User: The target is TrbB, the type-F conjugative transfer system pilin assembly thiol-disulfide isomerase from Vibrio.

Target sequence: MLIRTLTLLFLLSPFATVQAAPNDDYAMVFFFRSDCPYCHRFAPKLKRVTHRQQLQTYAFSLDGQAVPHYPVPIPATPAVSQMFFDNPRNITVPATFLINVNSQKFVRVSIGDVSEVQLETSIRHILSDADTLEAIR

Starting minibinder: DEEEEDSPETRAAKEEFLRGFLKAVGADESGELAFQMALHKYRDALSPSELELAERLFEEGKRTGRAREAYEEAKRRILSR

Computed backbone of the complex, before any changes:
């Protein structure tokens, strides 16, 4: 029933898919502000989901300050922010993206304080969707 | 906290970071994201002063276009132990 049982219950394959191995090709990108109550509520959900999915998270702070569970965030520069948002002066947070770390192509995962179930379902859907993964290769 | 000599694991992590540094500092607009991701990924192997040094050298290398020189200085300073 848990994610690990879902990934580990498949029959052995000669090219073993993602089972318990880390997802080194993909990561989460998380944008937040430290004075954002929704970001404070969202952060622990994101930490739990990404831990279960074995995804590293790159947490970008729009004001350079931390939130719970992300004590050493990356300051979000204009160069980075404009890669993810059309209007970097008006960014809705919290926001998450799944990025291919090699290509730097990404897909949006969530905007706002979505539920933990919705967040994990979106991530699992993206990671199992061949068309999406091909688009961010 | 303060280590006179890097462990083999720390040295390997620093080497991987520097490889990423060279690619990122020589890249176009995408290099800043790549650099920040590499810096964050390997931050436990770098001291606070090494982290600050890497940021300064990256910014200088990007600003001047002297990517190789920035890399060689970073390598010298970060792998000097």
């Amino acid at each position: 029933m848990l994610i690990r049982t879902l990934t580990l219950l498949f029959l052995l394959s000669p090219f073993a898919t993602v089972q318990a191995a880390p997802n080194d090709d993909y990561a989460m990108v998380f944008f937040f502000r430290s004075d954002c109550p929704y970001c404070h509520r969202f952060a622990p959900k994101l930490k739990r989901v990404t831990h279960r999915q074995q995804l590293q998270t790159y947490a970008f702070s729009l004001d350079g300050q931390a939130v719970p569970h992300y004590p050493v965030p990356i300051p979000a520069t204009p160069a980075v922010s404009q890669m993810f948002f059309d209007n970097p002066r008006n960014i809705t947070v919290p926001a998450t993206f799944l990025i291919n770390v090699n290509s730097q192509k990404f897909v949006r995962v969530s905007i706002g304080d979505v539920s933990e179930v919705q967040l994990e379902t979106s991530i699992r859907h993206i990671l199992s969707d061949a068309d999406t993964l091909e688009a961010i290769r | 906290d303060e280590e006179e000599e890097d462990s083999p694991e720390t040295r390997a992590a620093k080497e991987e970071f520097l490889r990423g540094f060279l690619k990122a500092v020589g890249a176009d607009e995408s290099g800043e994201l790549a650099f920040q991701m590499a810096l964050h990924k390997y931050r436990d192997a770098l001291s606070p002063s090494e982290l600050e040094l890497a940021e300064r050298l990256f910014e200088e290398g990007k600003r001047t276009g002297r990517a190789r020189e920035a890399y060689e200085e970073a390598k010298r300073r970060i792998l000097s132990r």

All structures and shifts in binding here are computed predictions, unconfirmed by experiment.

What does E32→N + L33→W do to the binder? E32 hydrogen-bonds to target T77 and touches V80, while L33 nestles against target F60, V80, M83, F84 and Q104.

Expert: The design ranks far lower than the start, which remains the reference. No reliable binding arrangement emerges. Tryptophan may be too large for leucine's hydrophobic pocket, though either swap could be responsible.

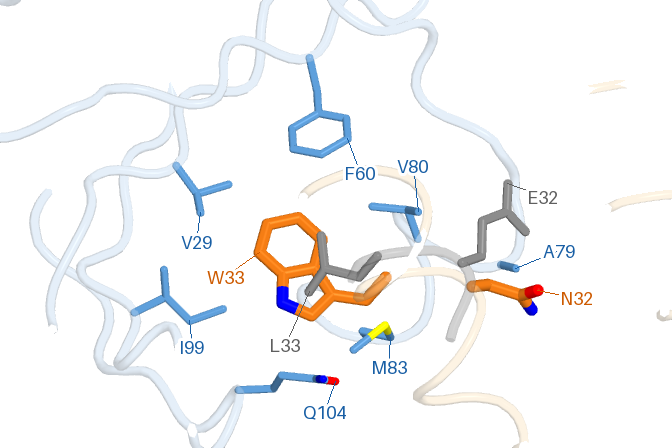
L33→W + E32→N, with old side chains gray, new ones orange, and target residues, including F60, V80 and M83, blue. These views use one predicted model apiece and draw its polar contacts as dashes; the text goes by what most predictions agree on, which may be fewer bonds.

User: What about E29→K + A34→R? Loop residue E29 has no lasting contact, and A34 in helix 2 grazes target Q104.

Expert: Predicted affinity is higher, making this the reference. R34 hydrogen-bonds to the target's N102 backbone and lies against Q104, while K29 only brushes target M83. Arginine's reach plausibly helps, but the swaps aren't separated.

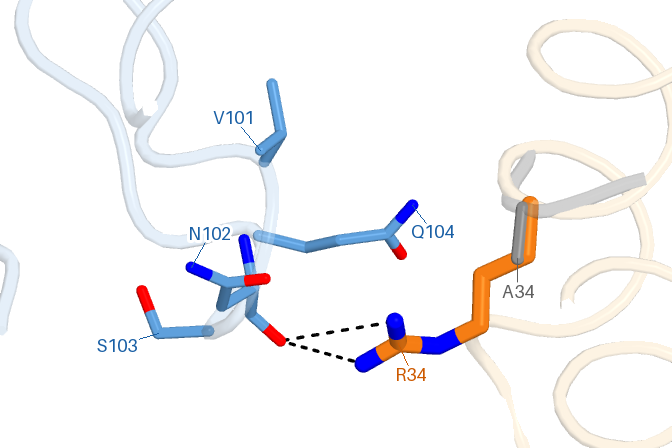
A34→R beside target N102 and Q104.

User: And K29→I + S30→M + K41→V + R43→L? S30 hydrogen-bonds to target Q104, while K29, K41 and R43 skim target M83, Y58 and V72, respectively.

Expert: These swaps are predicted to impair binding severely, and the binder cannot be placed with confidence. Methionine may crowd the loop at position 30, but any of the four could contribute.

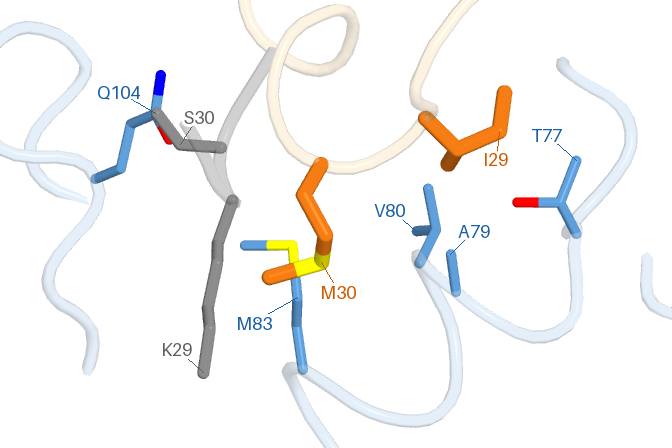
S30→M + K29→I near target V80, M83 and Q104.

User: How does L33→F fare alone, in helix 2, where leucine meets the pocket around target F60 and F84?

Expert: It is far inferior by the score. Phenylalanine keeps leucine's partners and adds target V29 and I99, so extra contacts need not mean a better fit. The rigid ring probably strains the packing.

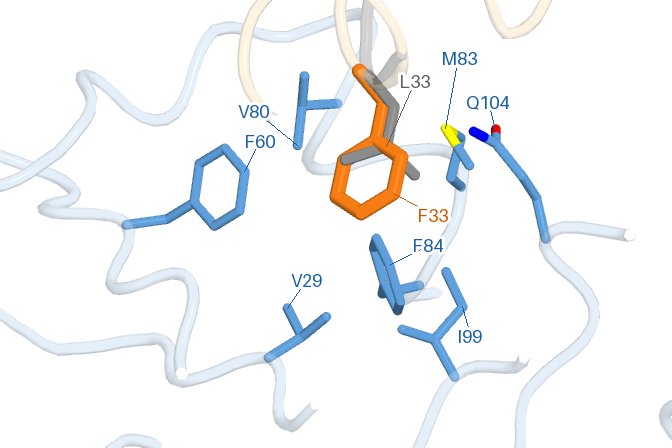
L33→F among target V29, F60, F84 and I99.

User: What happens with K23→R + L33→Y? K23 in helix 1 just reaches target N102, and L33 occupies that same pocket.

Expert: Predicted affinity is much lower, with no dependable model of the complex. Tyrosine brings bulk and a polar hydroxyl to a greasy site, making it the likelier cause given the phenylalanine result.

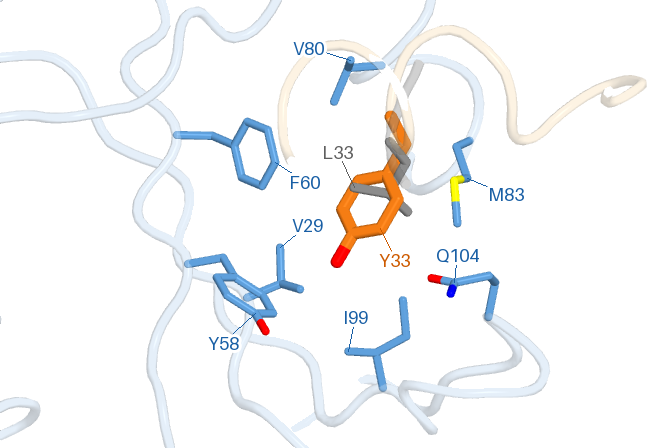
L33→Y with target F60, V80 and M83.

User: And S30→G, at the loop serine that hydrogen-bonds to target Q104?

Expert: This design is predicted to bind more tightly and becomes the reference. G30 bonds to target Q104 through its backbone, while L33 loses contact with that residue. The bond needs no side chain, and glycine's flexibility may let the loop settle more comfortably.

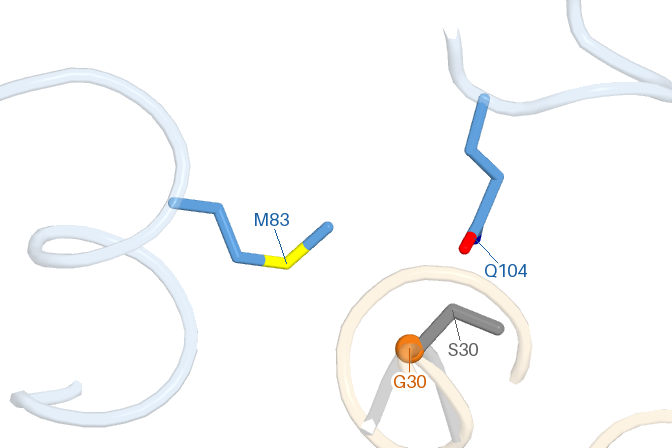
S30→G next to target M83 and Q104.

User: What about Q36→L + D44→E in helix 2? Q36 rests against target I74, and D44 has no stable partner on the target.

Expert: The pair ranks higher and is carried forward. L36 still meets target I74, E44 stays unengaged, and binder E32 loses its contact with target V80. Leucine probably suits the nonpolar isoleucine better than glutamine does, though its effect isn't isolated.

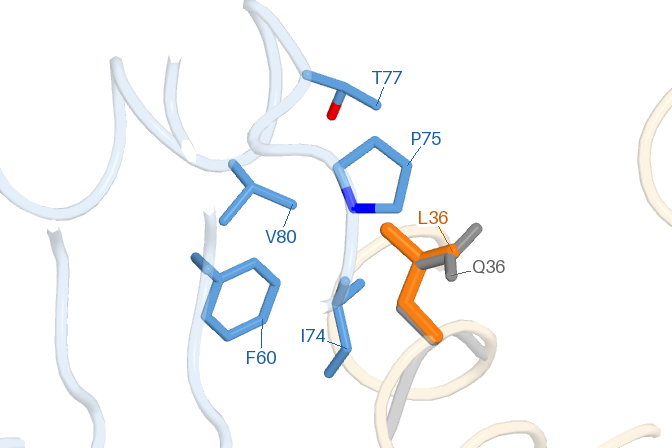
Q36→L near target I74 and P75.

User: How about R34→Y + L36→T + M37→R + R43→M? R34 engages target N102 and Q104, L36 meets target I74, M37 lies against target Y58 and V101, and R43 grazes target V72.

Expert: The design ranks far below the reference and finds no convincing placement. Polar or charged groups at 36 and 37 may spoil hydrophobic packing, and arginine's bond from 34 is also given up.

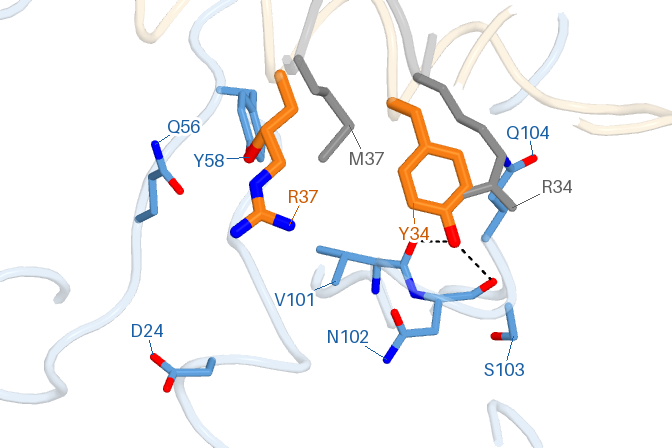
M37→R + R34→Y with target Y58, V101 and N102.

User: What does L33→G do? Leucine currently touches target F60, V80, M83 and F84.

Expert: It is predicted to bind far more weakly, and its position on the target is uncertain. Glycine would leave the pocket empty and may loosen the helix. Together with phenylalanine, this suggests a narrow size preference.

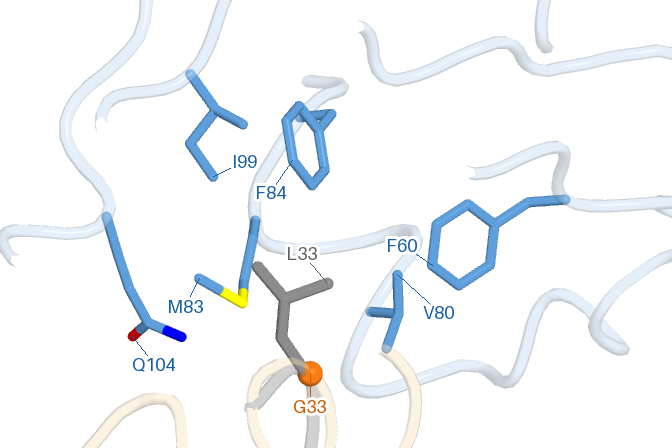
L33→G laid onto the reference pose, amid target F60, M83 and F84.

User: And E32→K + L33→F + R34→A + R43→G? E32 and R34 hydrogen-bond to target T77 and N102, L33 fills the pocket, and R43 brushes target V72.

Expert: Predicted affinity is far lower, without a trustworthy bound structure. L33→F is already costly alone, and replacing both hydrogen-bonding side chains may add to the damage.

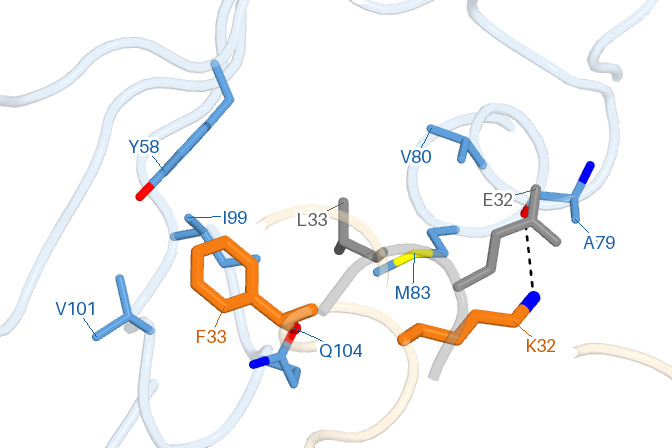
L33→F + E32→K near target A79, V80 and M83.

User: What of R34→F + K41→H? R34 bonds to the target's N102 backbone and touches Q104, while K41 lightly meets target Y58.

Expert: It is inferior by the score, so the reference stands. F34 lies against target N102 and Q104, H41 hydrogen-bonds to target Y58, and L33 regains target Q104. These gains may not repay the lost backbone bond, which phenylalanine's side chain cannot donate.

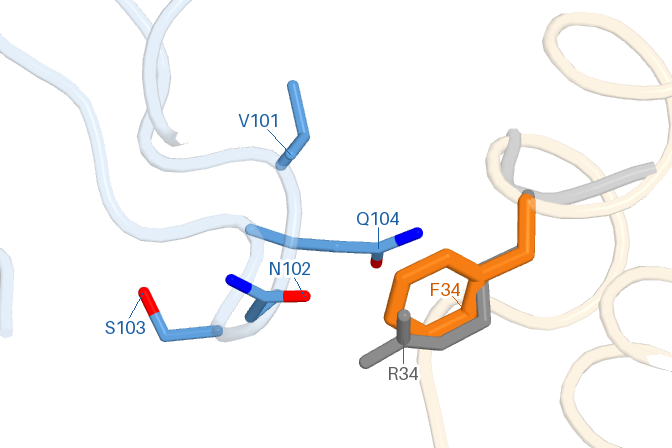
R34→F beside target N102 and Q104.

User: How does E32→N + M37→Y fare? E32 bonds to target T77, and M37 sits against target Y58 and V101.

Expert: It ranks much lower, and no clear binding mode appears. Asparagine may be too short for the bond, or tyrosine too bulky for the space that flexible methionine fills.

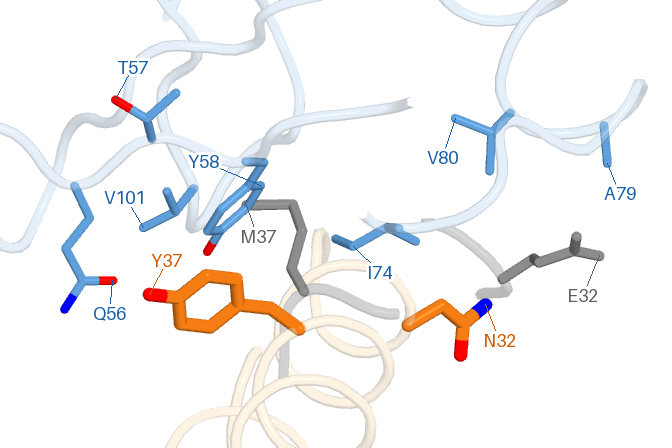
M37→Y + E32→N with target Y58, V80 and V101.

User: And K23→H + G30→V + R34→L + H40→R? K23 now has no persistent contact, G30 and R34 bond to target Q104 and N102, and H40 in helix 2 leans on target Y58 and I74.

Expert: The combination is predicted to impair binding greatly, leaving the new contacts unresolved. Valine could restrict the loop, leucine cannot make arginine's bond, and R40 may fit less well than a compact ring.

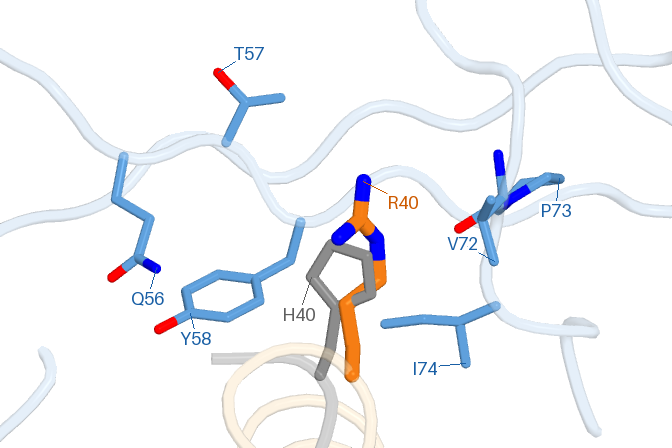
H40→R near target Y58, V72 and I74.

User: What about G20→E + D28→K + K29→E + L51→K? K29 now grazes target Q104. G20 in helix 1, D28 in the loop and L51 in helix 3 make no regular target contact.

Expert: This design is superior by the score and becomes the reference. E29, the starting residue restored, still grazes target Q104, the other three stay unengaged, and R34 stops resting against target Q104. The contacts don't explain the gain.

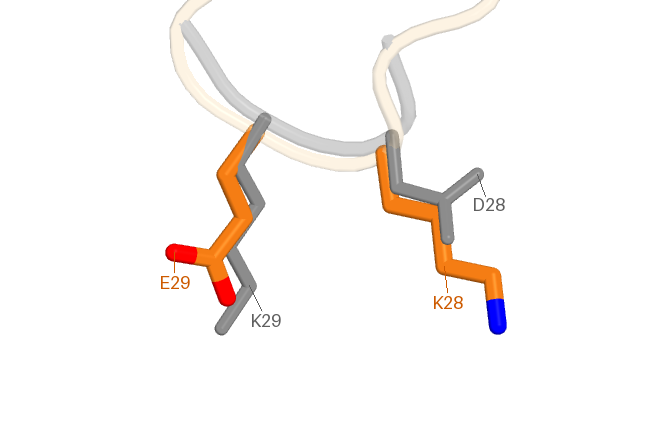
K29→E + D28→K, with no target residue near enough to draw.

User: And G30→L + H40→W? G30's backbone bonds to target Q104, and H40 now touches target Y58, V72 and I74.

Expert: It ranks far lower, with no credible docked arrangement. Both swaps add bulk at the interface, so crowding at either site is plausible.

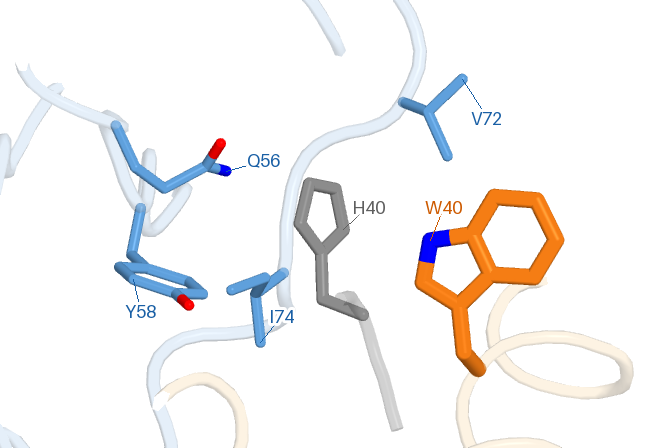
H40→W laid onto the reference pose, beside target Y58, V72 and I74.

User: What does G30→L + R34→A do, at the residues bonding to target Q104 and N102?

Expert: It is predicted to bind much more weakly. L30 touches target M83 and Q104, and A34 only skims target Q104. Both hydrogen bonds disappear, M37 loses target V101, and H40 loses target V72. The lost bonds and a shifted helix could account for the drop.

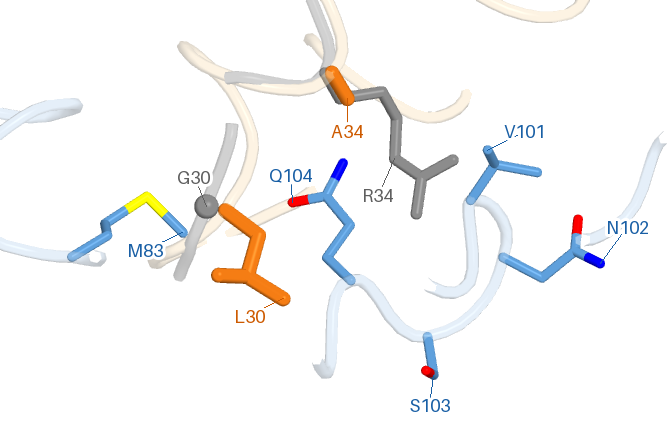
G30→L + R34→A with target M83, N102 and Q104.

User: Which design is best overall?

Expert: The one carrying G20→E + D28→K + S30→G + A34→R + Q36→L + D44→E + L51→K. It ranks far higher than the start, and its interface is confidently predicted.

Final sequence: DEEEEDSPETRAAKEEFLREFLKAVGAKEGGELRFLMALHKYREALSPSEKELAERLFEEGKRTGRAREAYEEAKRRILSR

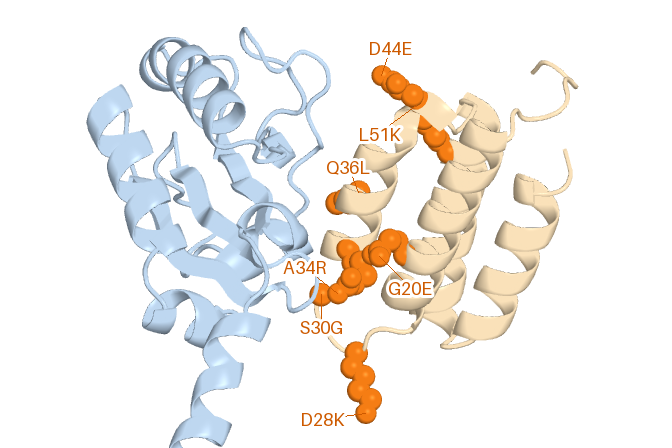
The final complex, with the target pale blue, the binder pale orange, and side chains that differ from the start as orange spheres.

User: What does this target want from a binder?

Expert: The predictions favor a helix presenting medium-sized, mostly hydrophobic side chains. L33 fills the pocket of target F60, V80, M83 and F84, L36 meets target I74, M37 lies against target Y58 and V101, and H40 sets a compact ring against target Y58, V72 and I74.

Around this core they favor hydrogen bonds: from the G30 backbone to target Q104, from E32 to target T77, and from the long R34 side chain to the target's N102 backbone.

They argue most clearly against aromatics or glycine at binder position 33. Bulk at 30, larger residues at 37 or 40, and replacing E32 or R34 also look unfavorable, though that evidence comes from combined swaps.